Engineer: The target is an SRPBCC family protein from Micrococcaceae: MGTAAKNDENTAYQASEHISLPVQRVWALLTDFTAAPLWLTGVTEMHADAPLGLGVELEVRMGEHMRTYTLAGFAPERELVISTGDGDVHTIYEYQLSPDAGGTLLTLTVQVVISSQVPGDGWDIRRAVADAESSQLPAFKGYAELAP

The starting minibinder is: SEELRRALLEDFGYTEEEAEEMLKNPHYMINNLFDTGLSPEARAKPKSEEEQREMGEKLSKAFRLLSEYIREQR

Analyst: All structures and binding effects here are computed, not measured.

Engineer: Is Glu21Tyr/Phe34Ala/Leu38Ser an improvement over the starting design, our reference?

Analyst: No, it's predicted to be worse. Tyr21 trades a backbone hydrogen bond to target Glu64 for one to Gly42. Ala34 keeps target Val89 but loses Ile125, Ser38 leaves Val89 and Val118, and the binder shifts. Thinner nonpolar cover may be the cost.

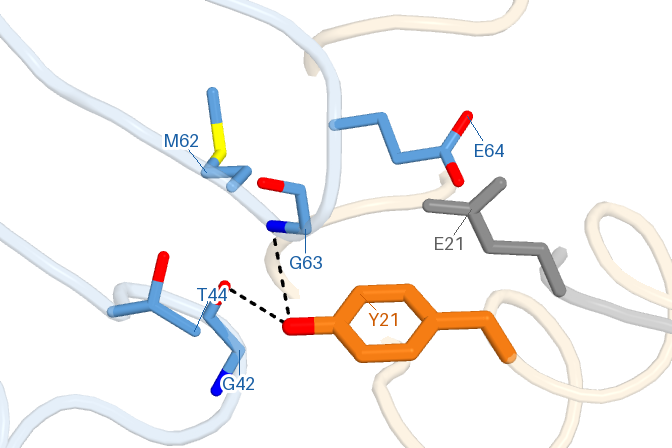
Glu21Tyr near target Gly42, Met62 and Glu64, with the old side chain gray, the new orange and the target blue. Only one of the repeated predictions is pictured each time, with dashes for its possible hydrogen bonds; a bond that most other predictions lack is treated as absent in the text.

Engineer: Does Ile30Asp/Leu38Met/Phe63Tyr weaken binding?

Analyst: Yes, sharply, in the prediction. In helix 3, Asp30 gives up nonpolar contact with target Val129 for bonds to Arg67 and Tyr69. Met38 disengages, and Tyr63 swaps target Asp124 for Val89. The binder moves, and its Phe34 loses its partners. The new salt bridge apparently cannot compensate.

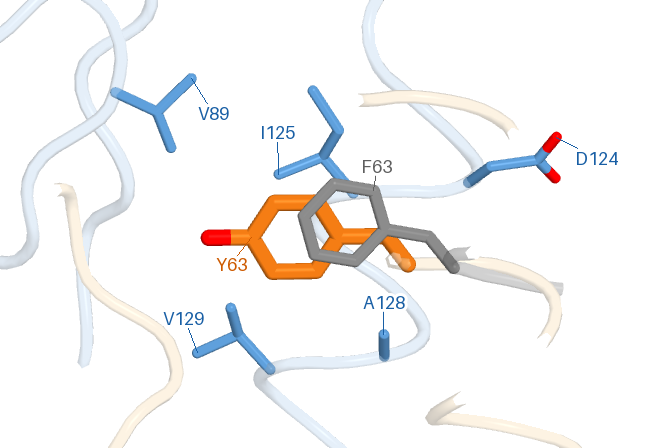
Phe63Tyr beside target Val89, Ile125 and Ala128.

Engineer: What does Glu21Asn/Leu38Asn/Phe63Gln do to target engagement?

Analyst: Probably much weaker engagement, with no reliable placement of the binder. Polar amides replace Leu38 and Phe63, which covered target Val89, Val118, Ile125 and Ala128. That plausibly hurts, though no edit is isolated.

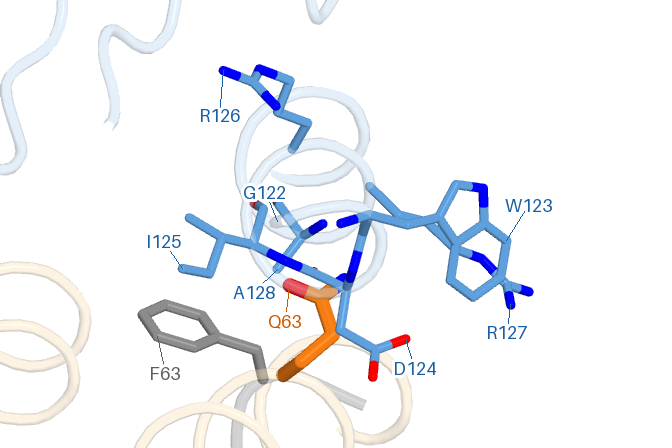
Phe63Gln overlaid on the earlier design's pose, near target Asp124, Ile125 and Ala128.

Engineer: Does Arg71Phe, in helix 5, improve on the reference?

Analyst: No, it's predicted to be on par. Arg71 forms a salt bridge with target Asp131 but sits near the like-charged Arg127. Phe71 touches neither, so perhaps the lost attraction and repulsion offset each other.

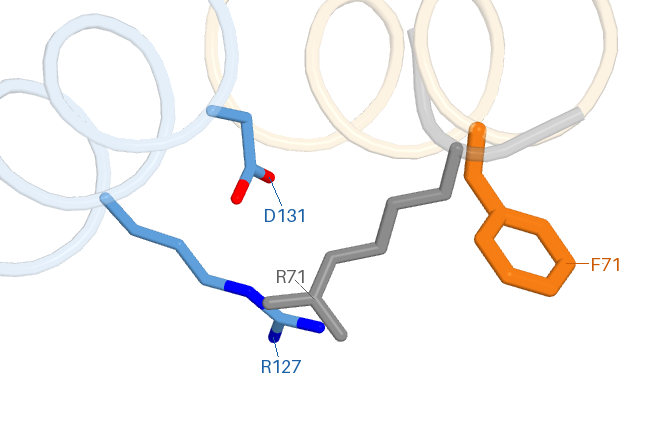
Arg71Phe near target Arg127 and Asp131.

Engineer: Does Tyr28His/Leu38Ile/Arg74Tyr weaken binding?

Analyst: No, predicted binding looks unaffected. His28 stays against target His65 and adds a hydrogen bond, while Ile38, in a loop, keeps Val89 but loses Val118. Tyr74 drops the bonds to target Asp131 and Ser134, suggesting the terminal arginine is dispensable.

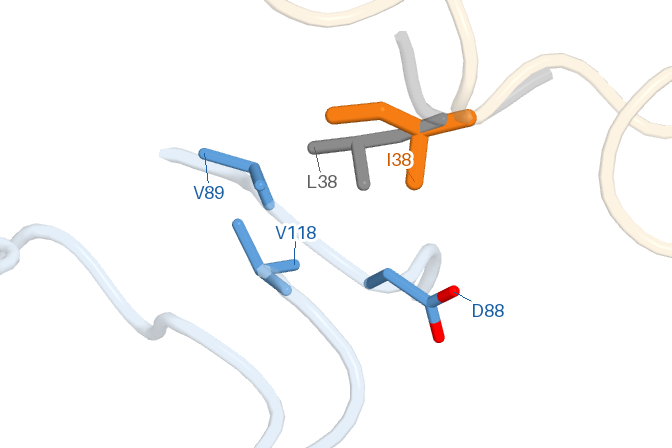
Leu38Ile near target Asp88, Val89 and Val118.

Engineer: What follows from Ser67Pro?

Analyst: Probably far weaker engagement. Ser67 hydrogen-bonds to target Asp131. Proline lies against Arg127, Ala128 and Asp131 but cannot donate that bond, and it may also strain the binder's helix 5.

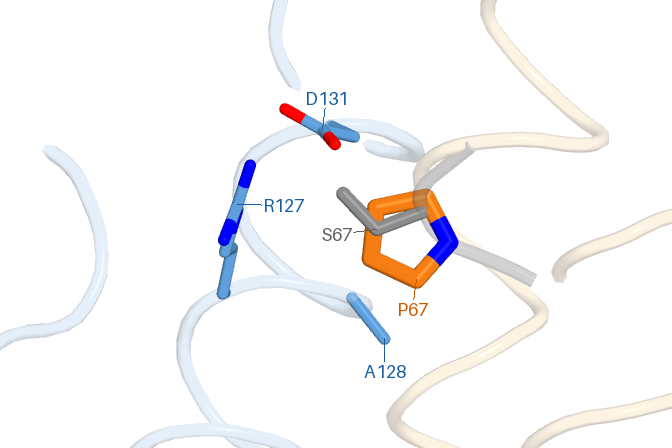
Ser67Pro beside target Arg127, Ala128 and Asp131.

Engineer: Is Ile70Asn an improvement?

Analyst: No, it's a large predicted setback, leaving no trustworthy model of the complex. Ile70, on helix 5, rests against target Asp131 and Ala132. A polar amide likely suits that snug contact poorly.

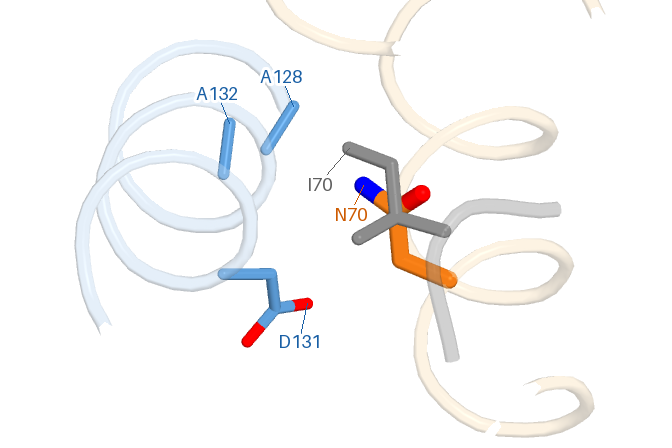
Ile70Asn near target Ala128, Asp131 and Ala132.

Engineer: Does Phe63Trp/Arg71Gly/Arg74Met weaken binding?

Analyst: Yes, greatly by prediction, and the binder's position becomes uncertain. Both arginines that paired with target Asp131 go, though each was replaceable separately. Tryptophan may crowd the target helix at Ile125 and Ala128, and glycine may loosen the binder's own.

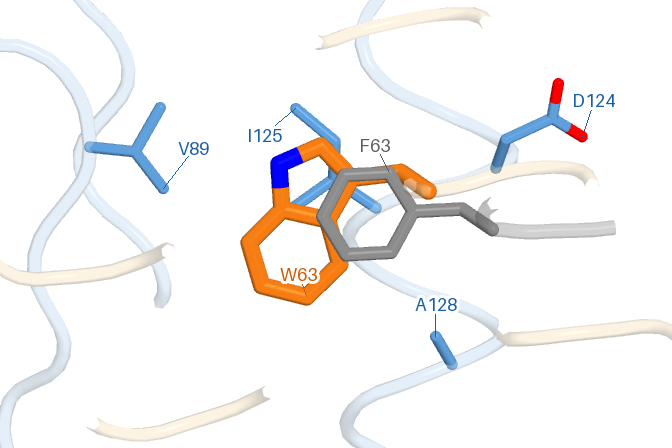
Phe63Trp near target Asp124, Ile125 and Ala128.

Engineer: How does Asn31Asp/Gly37Tyr/Gly56Ala affect engagement?

Analyst: Probably stronger engagement, and this becomes the reference. In helix 3, Asn31 merely touched target Arg67, whereas Asp31 adds a salt bridge to it and a hydrogen bond to Tyr69. Ala56's methyl meets target Pro119, which glycine only grazed, and Tyr37 makes no lasting contact. Charge pairing and closer packing could both contribute.

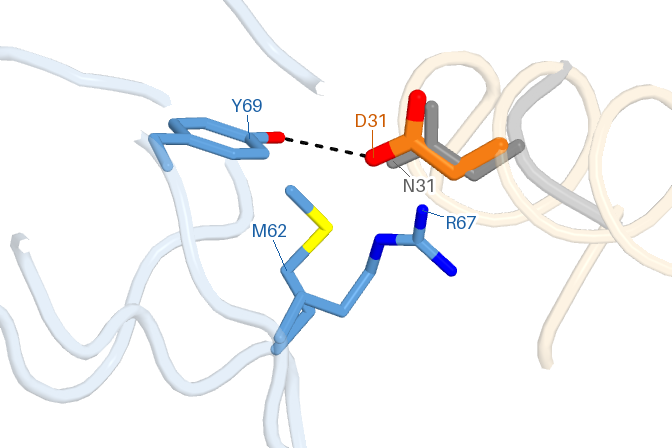
Asn31Asp beside target Met62, Arg67 and Tyr69.

Engineer: Is Glu21Tyr/Pro26Ile/His27Tyr better than that reference?

Analyst: No, it's predicted to be level. Tyr21 bonds to the backbone of target Met62 and Gly63 instead of His65, and Ile26 settles against Ala132. Tyr27 still touches target Glu133 but loses histidine's hydrogen bond to it, and binder Asp31 loses Tyr69. Gains and losses seem to balance.

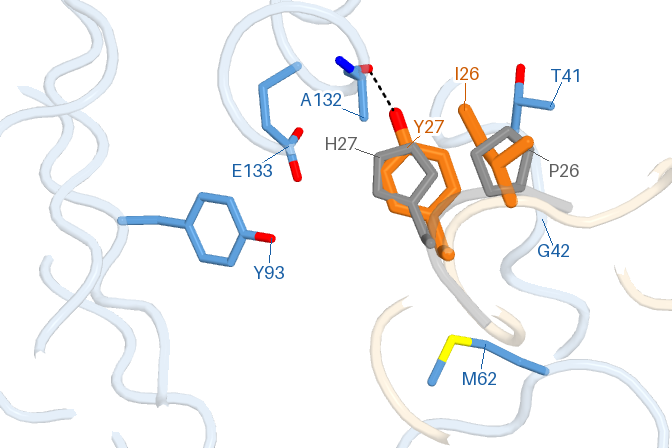
His27Tyr and Pro26Ile near target Thr41, Ala132 and Glu133.

Engineer: Does Ser39Thr weaken binding?

Analyst: No, it's predicted to strengthen it, so the edit joins the reference. Either residue at this loop position only brushes target Asp88. Neighboring Leu38 gains contact with target Val118, while binder Tyr28 loses a hydrogen bond to His65. Threonine may steady the loop, but its own contacts don't explain the gain.

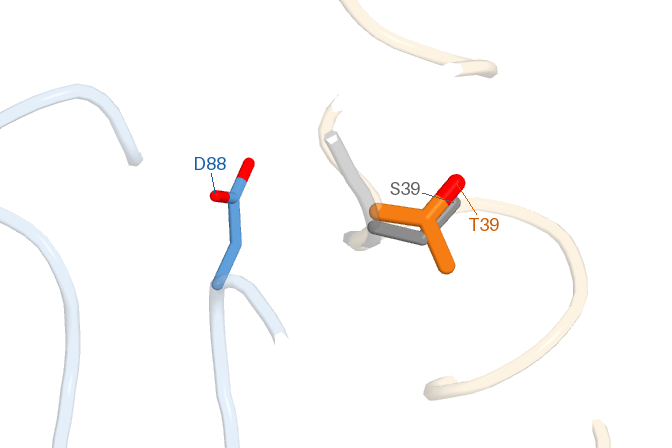
Ser39Thr near target Asp88.

Engineer: What should we expect from Asn25Val/Ile30Ala/Phe63Met?

Analyst: Probably much weaker engagement. Val25 loses the hydrogen bond to target Gly42's backbone, Ala30 hardly reaches Val129, and Met63 loses Ala128. Binder Asp31 also parts from target Arg67. Several supports go together, so blame can't be assigned.

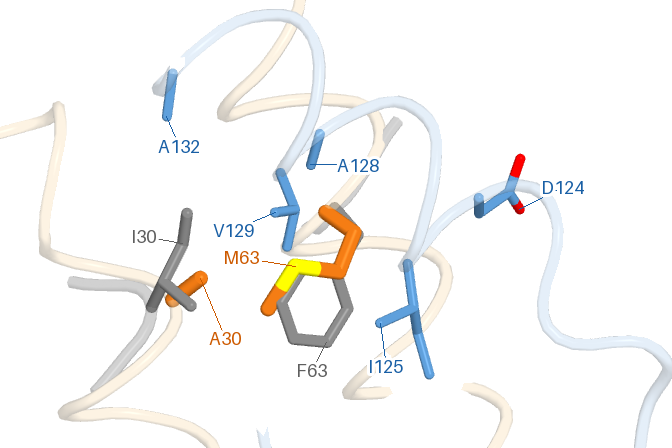
Phe63Met and Ile30Ala near target Ile125, Ala128 and Val129.

Engineer: Is Met29Phe/Phe34Ile/Ile70Leu an improvement?

Analyst: No, the prediction is about even. Position 29 stays off the target, Ile34 keeps target Val89 but loses Ile125, and Leu70 preserves the contacts with Asp131 and Ala132. Staying nonpolar and reasonably bulky seems sufficient here.

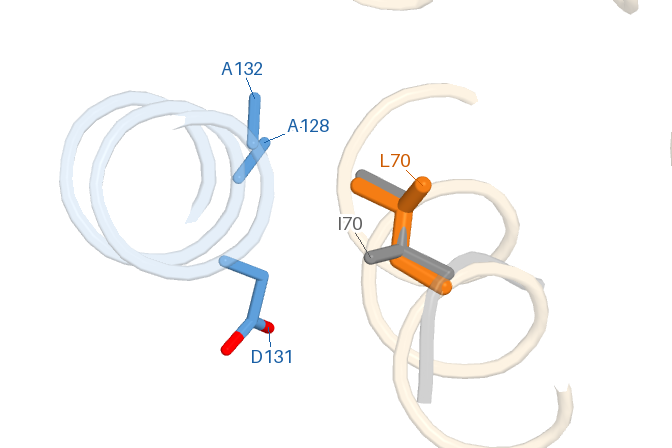
Ile70Leu beside target Ala128, Asp131 and Ala132.

Engineer: Does Phe34Asp weaken binding?

Analyst: Yes, heavily, as modelled. From helix 3, Phe34 spans target Val89 and Ile125, while aspartate scarcely reaches Val89. Since isoleucine was tolerated without Ile125, the likelier problem is a charge facing a greasy patch.

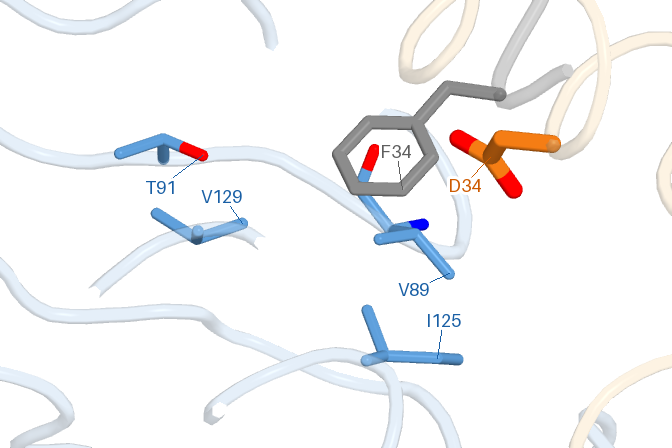
Phe34Asp near target Val89, Ile125 and Val129.

Engineer: What does His27Asn mean for engagement?

Analyst: Probably no change. His27, early in helix 3, hydrogen-bonds to target Glu133 and the backbones of Thr41 and Ala132, yet Asn27 only touches Met62. Those bonds may be worth little more than bonds to water.

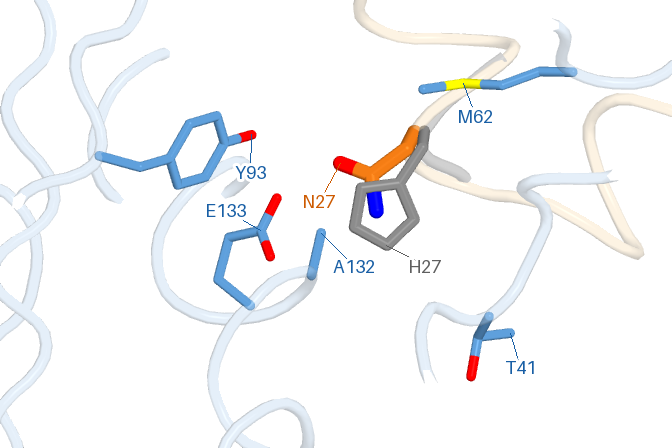
His27Asn near target Thr41, Met62, Ala132 and Glu133.

Engineer: Does Phe34Ile/Arg43Trp/Ser67Asp improve on the reference?

Analyst: No, it's predicted to be far worse. Ile34 again loses target Ile125. Trp43, in helix 4, reduces a salt bridge with target Asp88 to a hydrogen bond, and Asp67 puts negative charge beside Asp131, where serine bonded. As Ile34 was tolerated earlier, the charge changes are the stronger suspects.

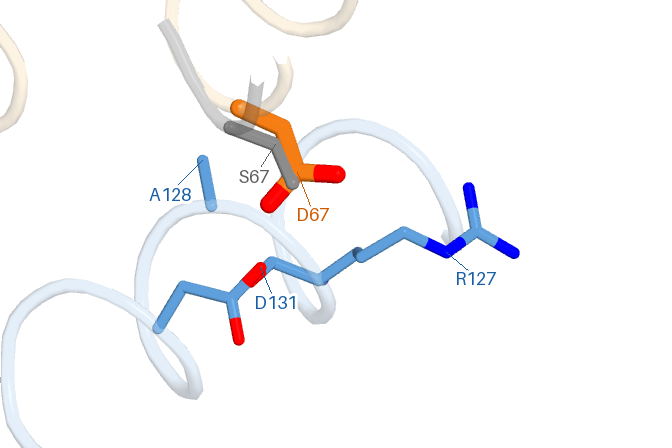
Ser67Asp beside target Arg127, Ala128 and Asp131.

Engineer: Does Arg71Ile weaken binding?

Analyst: No, computed binding looks unaffected. Isoleucine still touches target Asp131, with neither the salt bridge nor the repulsion from Arg127. As with phenylalanine, the arginine's net contribution appears small.

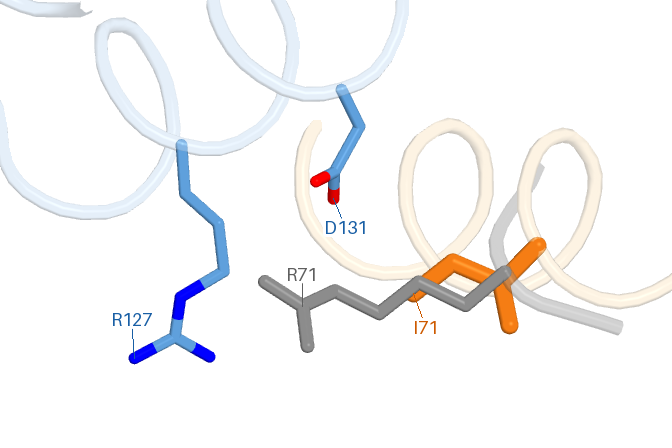
Arg71Ile near target Arg127 and Asp131.

Engineer: What is the consequence of Tyr28Phe/Phe34Trp/Ser60Asn?

Analyst: Probably much weaker engagement. Phe28 keeps target His65, but Trp34 loses Ile125, and Asn60, in helix 5, loses serine's hydrogen bond to Asp124. The larger side chains may fit poorly, though their effects can't be separated.

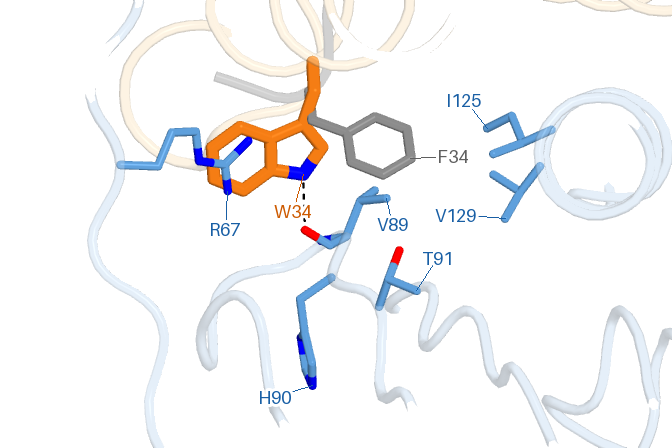
Phe34Trp near target Arg67, Val89 and Ile125.

Engineer: Which design comes out best?

Analyst: The one carrying Asn31Asp/Gly37Tyr/Ser39Thr/Gly56Ala, predicted to bind far better than the start, with a confidently modelled interface: SEELRRALLEDFGYTEEEAEEMLKNPHYMIDNLFDTYLTPEARAKPKSEEEQREMAEKLSKAFRLLSEYIREQR

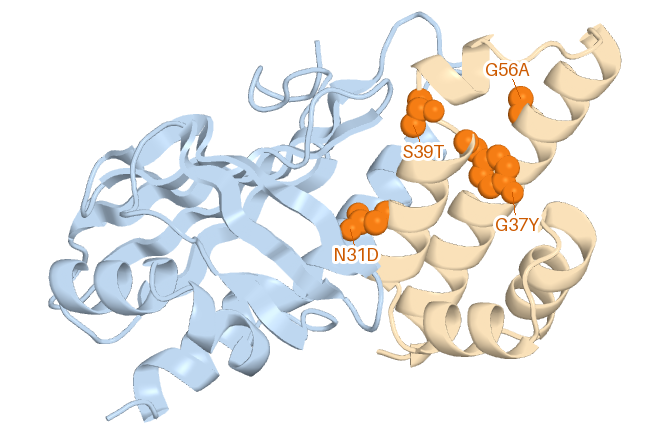
The final complex, with the target pale blue, the binder pale orange and the changed side chains as orange spheres.

Engineer: What does this target want from a binder?

Analyst: The predictions favor nonpolar side chains from helices 3 and 5: Phe34 over target Val89 and Ile125, and isoleucine or leucine at 70 against Asp131 and Ala132. They also favor keeping Ile30 on target Val129 and Phe63 on Ile125 and Ala128, though those changed only alongside other edits.

Around that core, the best design pairs Asp31 with target Arg67 and Tyr69, Arg43 with Asp88, Ser60 with Asp124 and Ser67 with Asp131. Ala56 meets target Pro119, and threonine is preferred to serine at 39. Binder positions 27 and 71, and probably 74, are more forgiving.

The predictions disfavor negative charge at binder position 34, a polar amide at 70 and proline at 67. Less certainly, they warn against aspartate at 30 or 67 and tryptophan at 34 or 63.